Client: My target is an HTH LytTR-type domain-containing protein from Alteromonadales. The site combines helices, strands and loops, with many aromatic and several basic side chains.

The target sequence: MESEFQNQFCYVSTLEHQSTFYGKYIYLYTDKGQLSLTNDGLEYLGKKHNYSITRSSIKNIEISHYSRVAKPFKLNCIKISYISDLVENTIYLTPTASGFTPIYKINQLVKNWFSKLMEIMPELQNT

My starting minibinder, 69 residues long: QLTDERLRELLAFFLDSFEILREYQGGSEDEYFDIAFDAALFYFDIEDEEVRREAREYLREYLRERRRQ

This is the structural model for those sequences.
């Protein structure tokens, strides 16, 4: 398994948080942890929450962006829609590094993770 | 290290938060500064205290200069 897709520092946000003023514009994240690609999908192990998302549960993966910007840059993330307990859920993943990570690097990590996910889950392409 | 590029990104992120808070929230500019700065520290994952102090002083000085305009 490729190491750049194991234990990647990652921030998480939720659809609920992104609907609030503070989540939309000020504090984009609800949790910080590590994101790993697994044989069965994705695993996130965070300070407050853990997520285990099997590839069969995923309905959509796309590159998205937060409602706010840091002109002239968009702030990108990975939006995943998935089914858990017969309910559709959405999380936003922002892979990052520690120690003052520049926006362009974060956006590149988003692109790299998205490309990898679409490579191993071709069933999601063109949906 | 606070390079010119990193300071530009820090400033851009900070200002967007700061101006949104001023436009839509009641409170003081000191509160808006603290919130916007803290949000930038989280986004960029700035944990080093010396870097935090330098970043804060940079943003304070920027706002002082803007007010004199």
């Amino acid at each position: 398994m490729e190491s750049e897709f194991q234990n990647q520092f990652c921030y998480v946000s939720t659809l609920e948080h992104q609907s609030t003023f503070y989540g939309k514009y000020i504090y984009l994240y609800t949790d910080k942890g590590q994101l790993s690609l697994t044989n069965d999908g994705l695993e996130y192990l965070g300070k407050k929450h853990n997520y285990s998302i099997t590839r069969s549960s995923i309905k959509n993966i796309e590159i998205s962006h937060y409602s706010r910007v840091a002109k002239p840059f968009k702030l990108n993330c990975i939006k995943i829609s998935y089914i858990s307990d017969l309910v559709e859920n959405t999380i936003y993943l922002t892979p990052t590094a520690s120690g003052f990570t520049p926006i362009y690097k974060i956006n590149q990590l988003v692109k790299n993770w998205f490309s990898k996910l679409m490579e191993i889950m071709p069933e999601l392409q063109n949906t | 290290q606070l390079t010119d590029e990193r300071l530009r990104e820090l400033l851009a992120f900070f200002l967007d938060s700061f101006e949104i808070l001023r436009e839509y929230q009641g409170g003081s500019e000191d509160e808006y500064f603290d919130i916007a700065f803290d949000a930038a520290l989280f986004y960029f994952d700035i944990e080093d205290e010396e870097v935090r102090r330098e970043a804060r002083e940079y943003l304070r000085e920027y706002l002082r200069e803007r007010r004199r305009q």

Consultant: Every structure and outcome here is a computational prediction, and none is an experimental measurement.

Client: What about E9S/F13Q? Binder E9 touches target F73, P102 and I103, while F13 meets target R68, A70 and L75.

Consultant: The mutant ranks about level, so the starting design remains the parent, meaning the best so far. S9 has no steady contact, and Q13 hydrogen-bonds to target K71. New contacts may offset the lost packing.

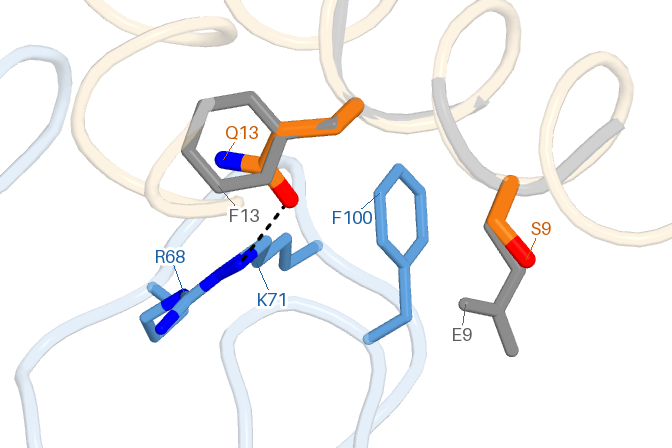
E9S/F13Q near target R68, K71 and F100, with old side chains gray, new ones orange and target residues blue. Here and below, any dashes link polar atoms that lie close in one sampled model; some don't hold up in repeat predictions, and the text doesn't count them.

Client: And F42V/I46L? Binder F42 lies against target Y27, its backbone bonded to target Y11, and I46 touches target F100.

Consultant: It ranks far worse, with no reliable placement of the binder, so contacts cannot explain the drop.

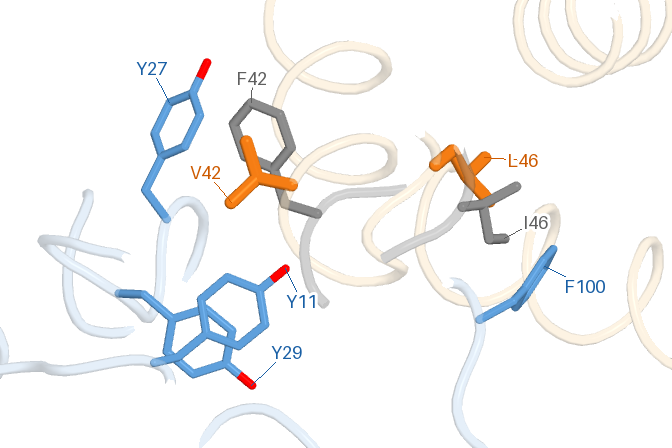
F42V/I46L with target Y11, Y27, Y29 and F100.

Client: How does S17K fare? That serine, in the first helix, hydrogen-bonds to target R68.

Consultant: The modelled interface improves, and this becomes the parent. K17 lies along target Y25 and I26 and hydrogen-bonds to the Y25 backbone. Lysine's length probably supplies nonpolar packing while bringing its amine to a carbonyl beyond serine's reach.

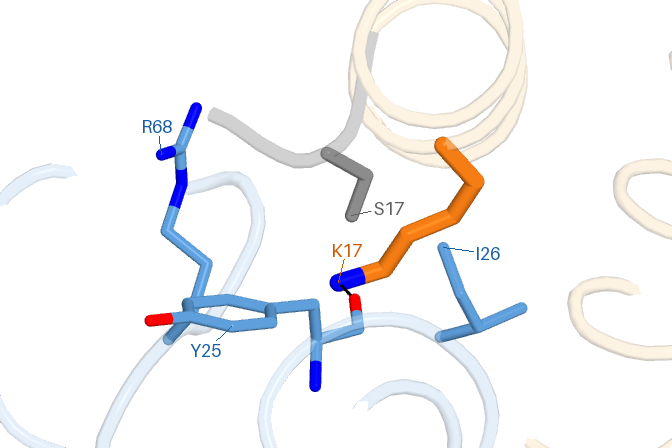
S17K with target Y25, I26 and R68.

Client: What of L21A/E47D? Binder L21 touches target Y22 and I26, and E47 forms salt bridges with target K32 and K47.

Consultant: This scores far below the parent and gives no trustworthy bound structure. Shortening both side chains may cost packing and charge pairing, but their effects cannot be separated.

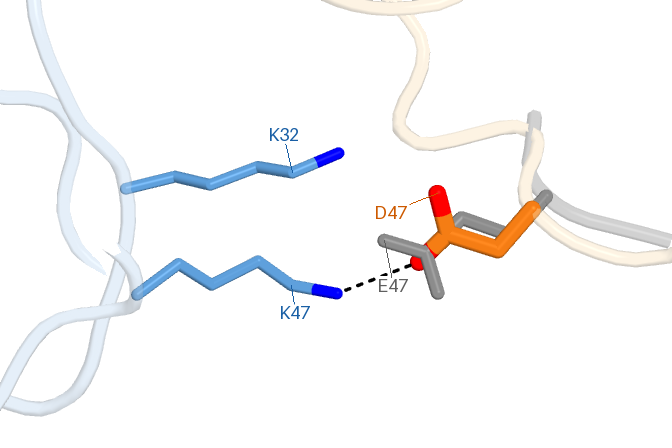
E47D with target K32 and K47.

Client: F13W/A39L changes residues resting on target A70 and on target I26 and Y27, respectively. What happens?

Consultant: It ranks far worse, and the binder's position is uncertain. Either larger side chain might crowd the interface.

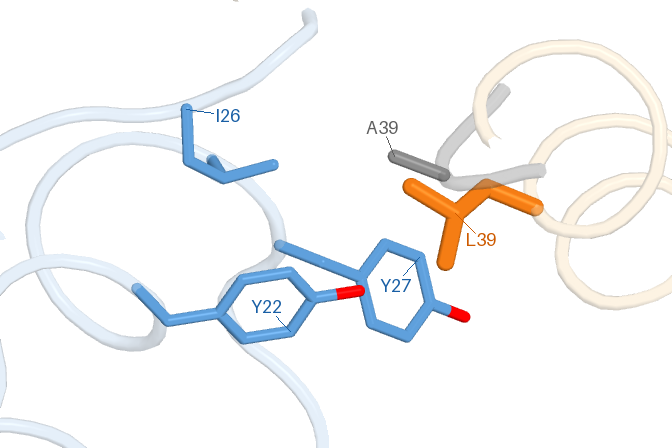
A39L with target Y22, I26 and Y27.

Client: And R6E/F42D? Binder R6 touches target F100, while F42 now contacts target Y11 and the stretch from Y29 to K32.

Consultant: The pair is expected to enhance affinity, and both substitutions carry forward. E6 still touches target F100, while D42 forms a salt bridge and a backbone hydrogen bond with target K32. Charge pairing is a plausible reason, though neither change is isolated.

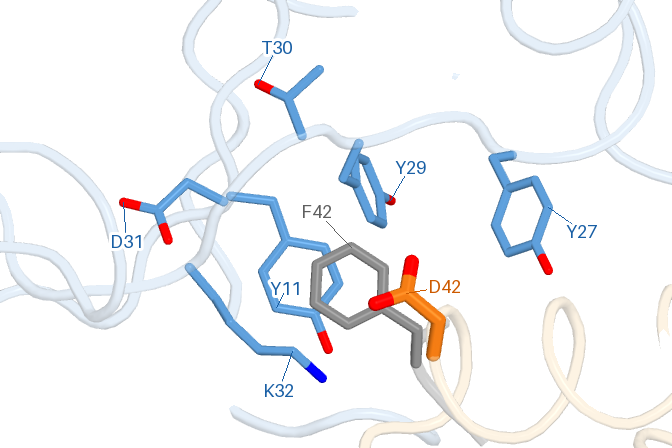
F42D with target Y11, Y27, Y29, T30, D31 and K32.

Client: What about Y43F/F44Y in the second helix? Binder Y43 touches target L28, Y29 and V69, and F44 touches target F100.

Consultant: It scores above the parent and replaces it. F43 nestles among target Y11, V69, L75, I103 and I106. Y44 contacts target F100 and T101, bonding backbone to backbone with F100. Losing the hydroxyl may suit the largely nonpolar pocket around F43, but the credit belongs to the pair.

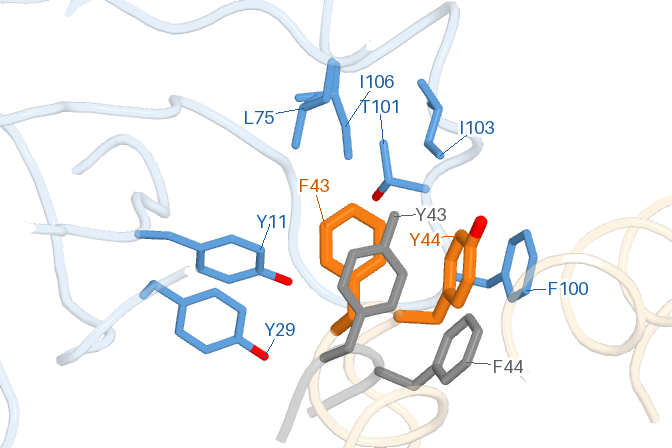
Y43F/F44Y with target Y11, Y29, L75, F100, T101, I103 and I106.

Client: And Y24H/Q25V? Binder Y24 leans on target F21, which Q25 only grazes.

Consultant: The ranking is essentially unchanged, and the parent stays. H24 keeps the contact with target F21, while V25 has no lasting partner, suggesting that the glutamine adds little.

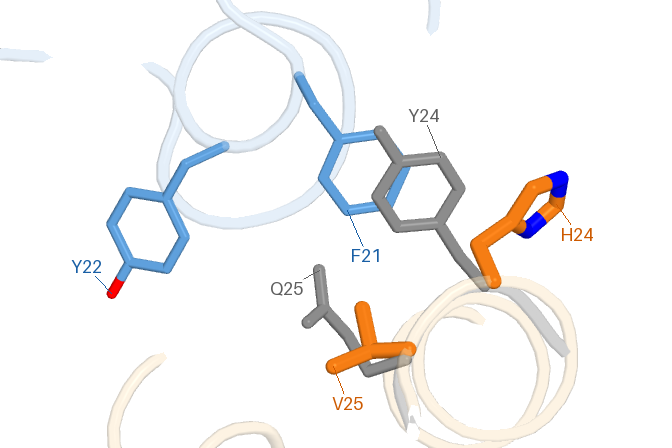
Y24H/Q25V with target F21 and Y22.

Client: How about Y24H/L41V? Unlike Y24, binder L41 makes no consistent target contact.

Consultant: It scores about even and is not kept. H24 again meets target F21, and V41 stays uninvolved, which probably explains the tolerance.

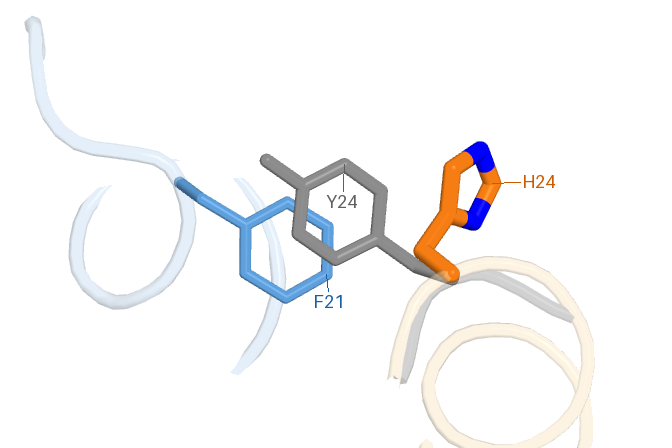
Y24H with target F21.

Client: What does A39R/F43Q do? Binder A39 sits against target I26 and Y27, and F43 occupies the pocket lined by target L75 and I103.

Consultant: The modelled interface deteriorates sharply. R39 adds a hydrogen bond to the target I26 backbone, and Q43 bonds to target Y29, but the ring's pocket contacts vanish. Lost hydrophobic packing is a likely cause, although the bulky arginine may contribute.

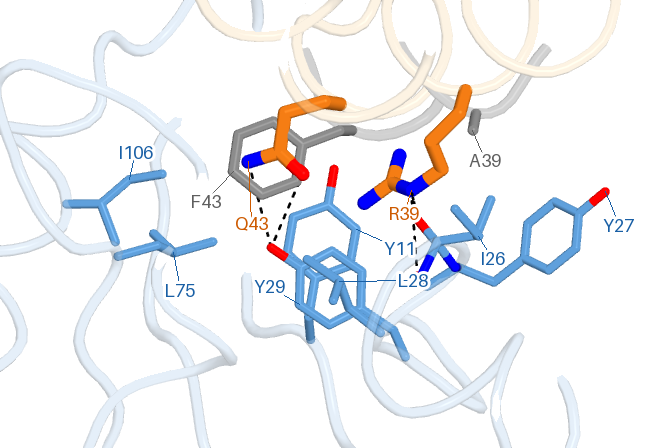
A39R/F43Q with target Y11, I26, Y27, L28, Y29, L75 and I106.

Client: And K17V/D42S? Binder K17 now bonds to the backbones of target Y25 and V69, while D42 engages target Y27, Y29 and K32.

Consultant: This is expected to reduce affinity greatly. V17 touches only target I26. S42 retains hydrogen bonds to target Y29 and K32 but lacks the salt bridge. The missing polar links at either position could be responsible.

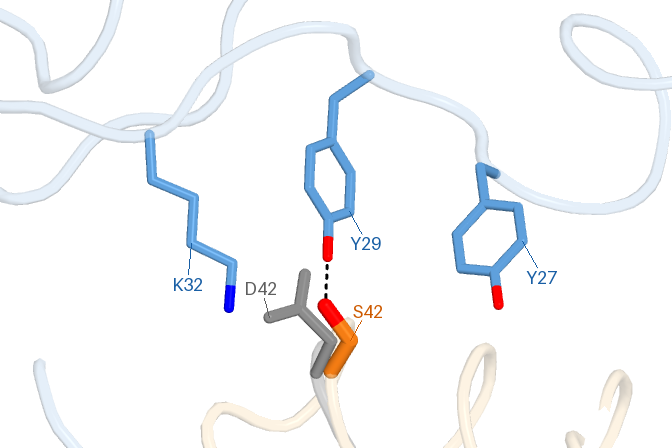
D42S with target Y27, Y29 and K32.

Client: What about Y24H alone, at the contact with target F21?

Consultant: It ranks alongside the parent, which keeps Y24. Histidine preserves the contact, so either ring appears sufficient.

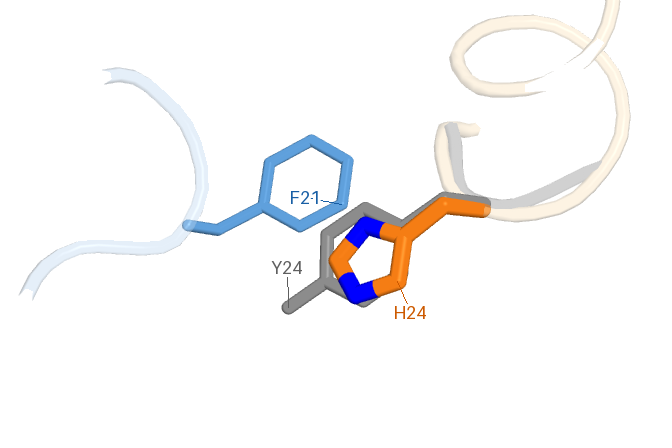
Y24H alone beside target F21.

Client: And E9Q/D16N? Binder E9 touches target F73, F100 and P102 and bonds to the target I103 backbone. D16 forms a salt bridge with target R68 and bonds to the target K71 backbone.

Consultant: The mutant falls far below the parent. Q9 retains only target P102. N16 touches target V69 and A70 and bonds to the backbone of target R68, without the salt bridge. Neutral amides seem poor replacements for one or both carboxylates.

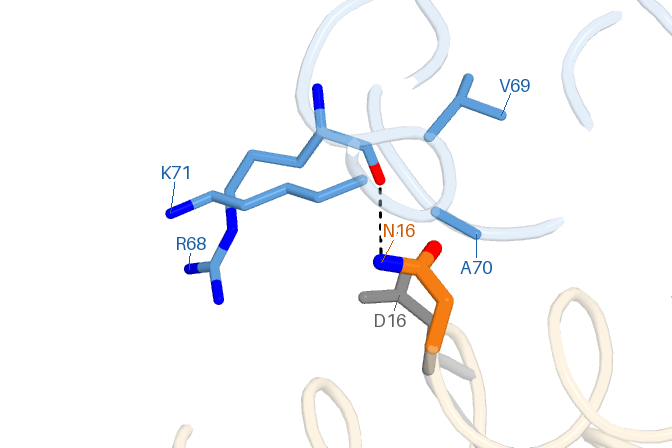
D16N with target R68, V69, A70 and K71.

Client: How does E9D compare, changing just that glutamate bonded to the target I103 backbone?

Consultant: It ranks worse. D9 touches only target F100, and the hydrogen bond is gone. Since the charge is unchanged, reach probably matters.

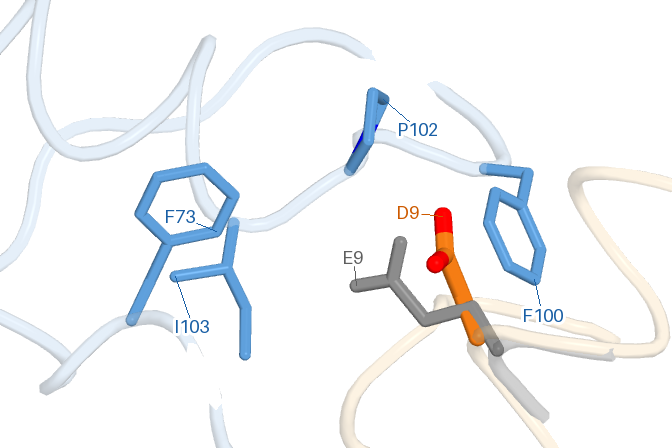
E9D with target F73, F100, P102 and I103.

Client: And E9K/I35V? E9 has those same contacts, while binder I35 just brushes target Y22 and I26.

Consultant: Predicted affinity drops steeply. V35 contacts target Y27, but K9 keeps only target F100, and binder D42 loses its hydrogen bonds to target Y27 and Y29. Lysine cannot accept a hydrogen bond from a backbone amide as glutamate can, which may explain part of the loss.

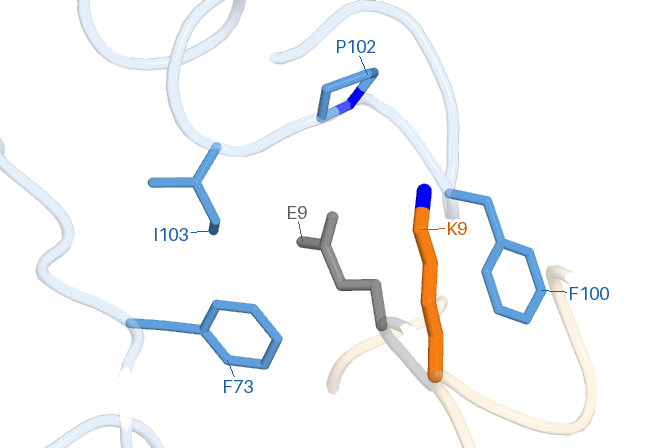
E9K with target F73, F100, P102 and I103.

Client: What about D16A/Y44F? Binder D16 engages target R68, A70 and K71, and Y44 rests on target F100 and T101.

Consultant: The modelled interface deteriorates. A16 touches only target V69, while F44 keeps its links to target F100 but loses T101. Removing the aspartate's polar bonds may be the cost, even though binder E23 now pairs with target R68. The lost hydroxyl could matter too.

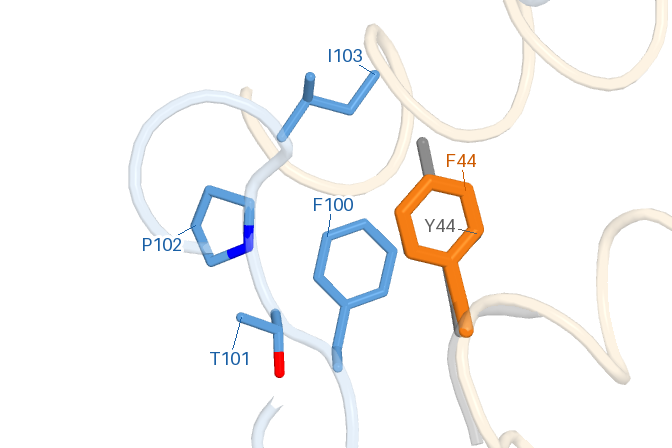
Y44F with target F100, T101, P102 and I103.

Client: Which design is best overall?

Consultant: The one carrying R6E/S17K/F42D/Y43F/F44Y. It ranks far better than the start, and its interface is predicted with confidence.

Its sequence: QLTDEELRELLAFFLDKFEILREYQGGSEDEYFDIAFDAALDFYDIEDEEVRREAREYLREYLRERRRQ

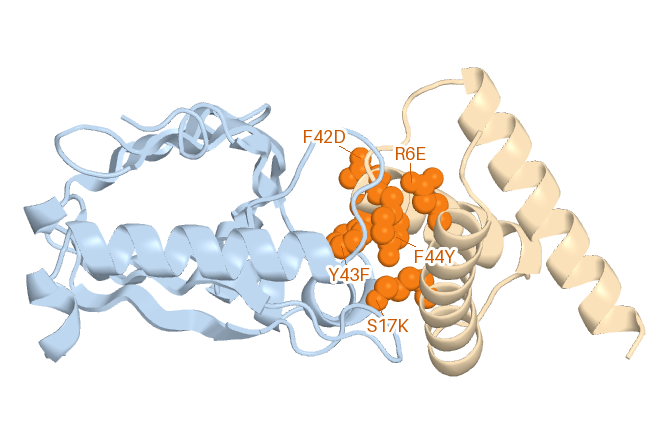
The final complex, with the target pale blue, the binder pale orange and side chains that differ from the start as orange spheres.

Client: So what does this target want from a binder?

Consultant: On the binder's first helix, the predictions favor glutamate at 9 to reach the target I103 backbone, aspartate at 16 facing target R68, and lysine at 17 bonding to the backbones of target Y25 and V69. On the second, they favor aspartate at 42 beside target K32, phenylalanine at 43 in the nonpolar pocket, and tyrosine at 44 against target F100 and T101. Among these, only positions 9 and 17 have support from single substitutions. Position 24 accepts tyrosine or histidine against target F21.

The predictions discourage aspartate at 9 and, in paired changes, glutamine or lysine there, although serine is tolerated alongside F13Q in the starting design. Other paired changes suggest avoiding a neutral residue at 16, valine at 17, a bulky residue at 39, valine or serine at 42, and glutamine at 43, as well as shortening 21 and 47 together.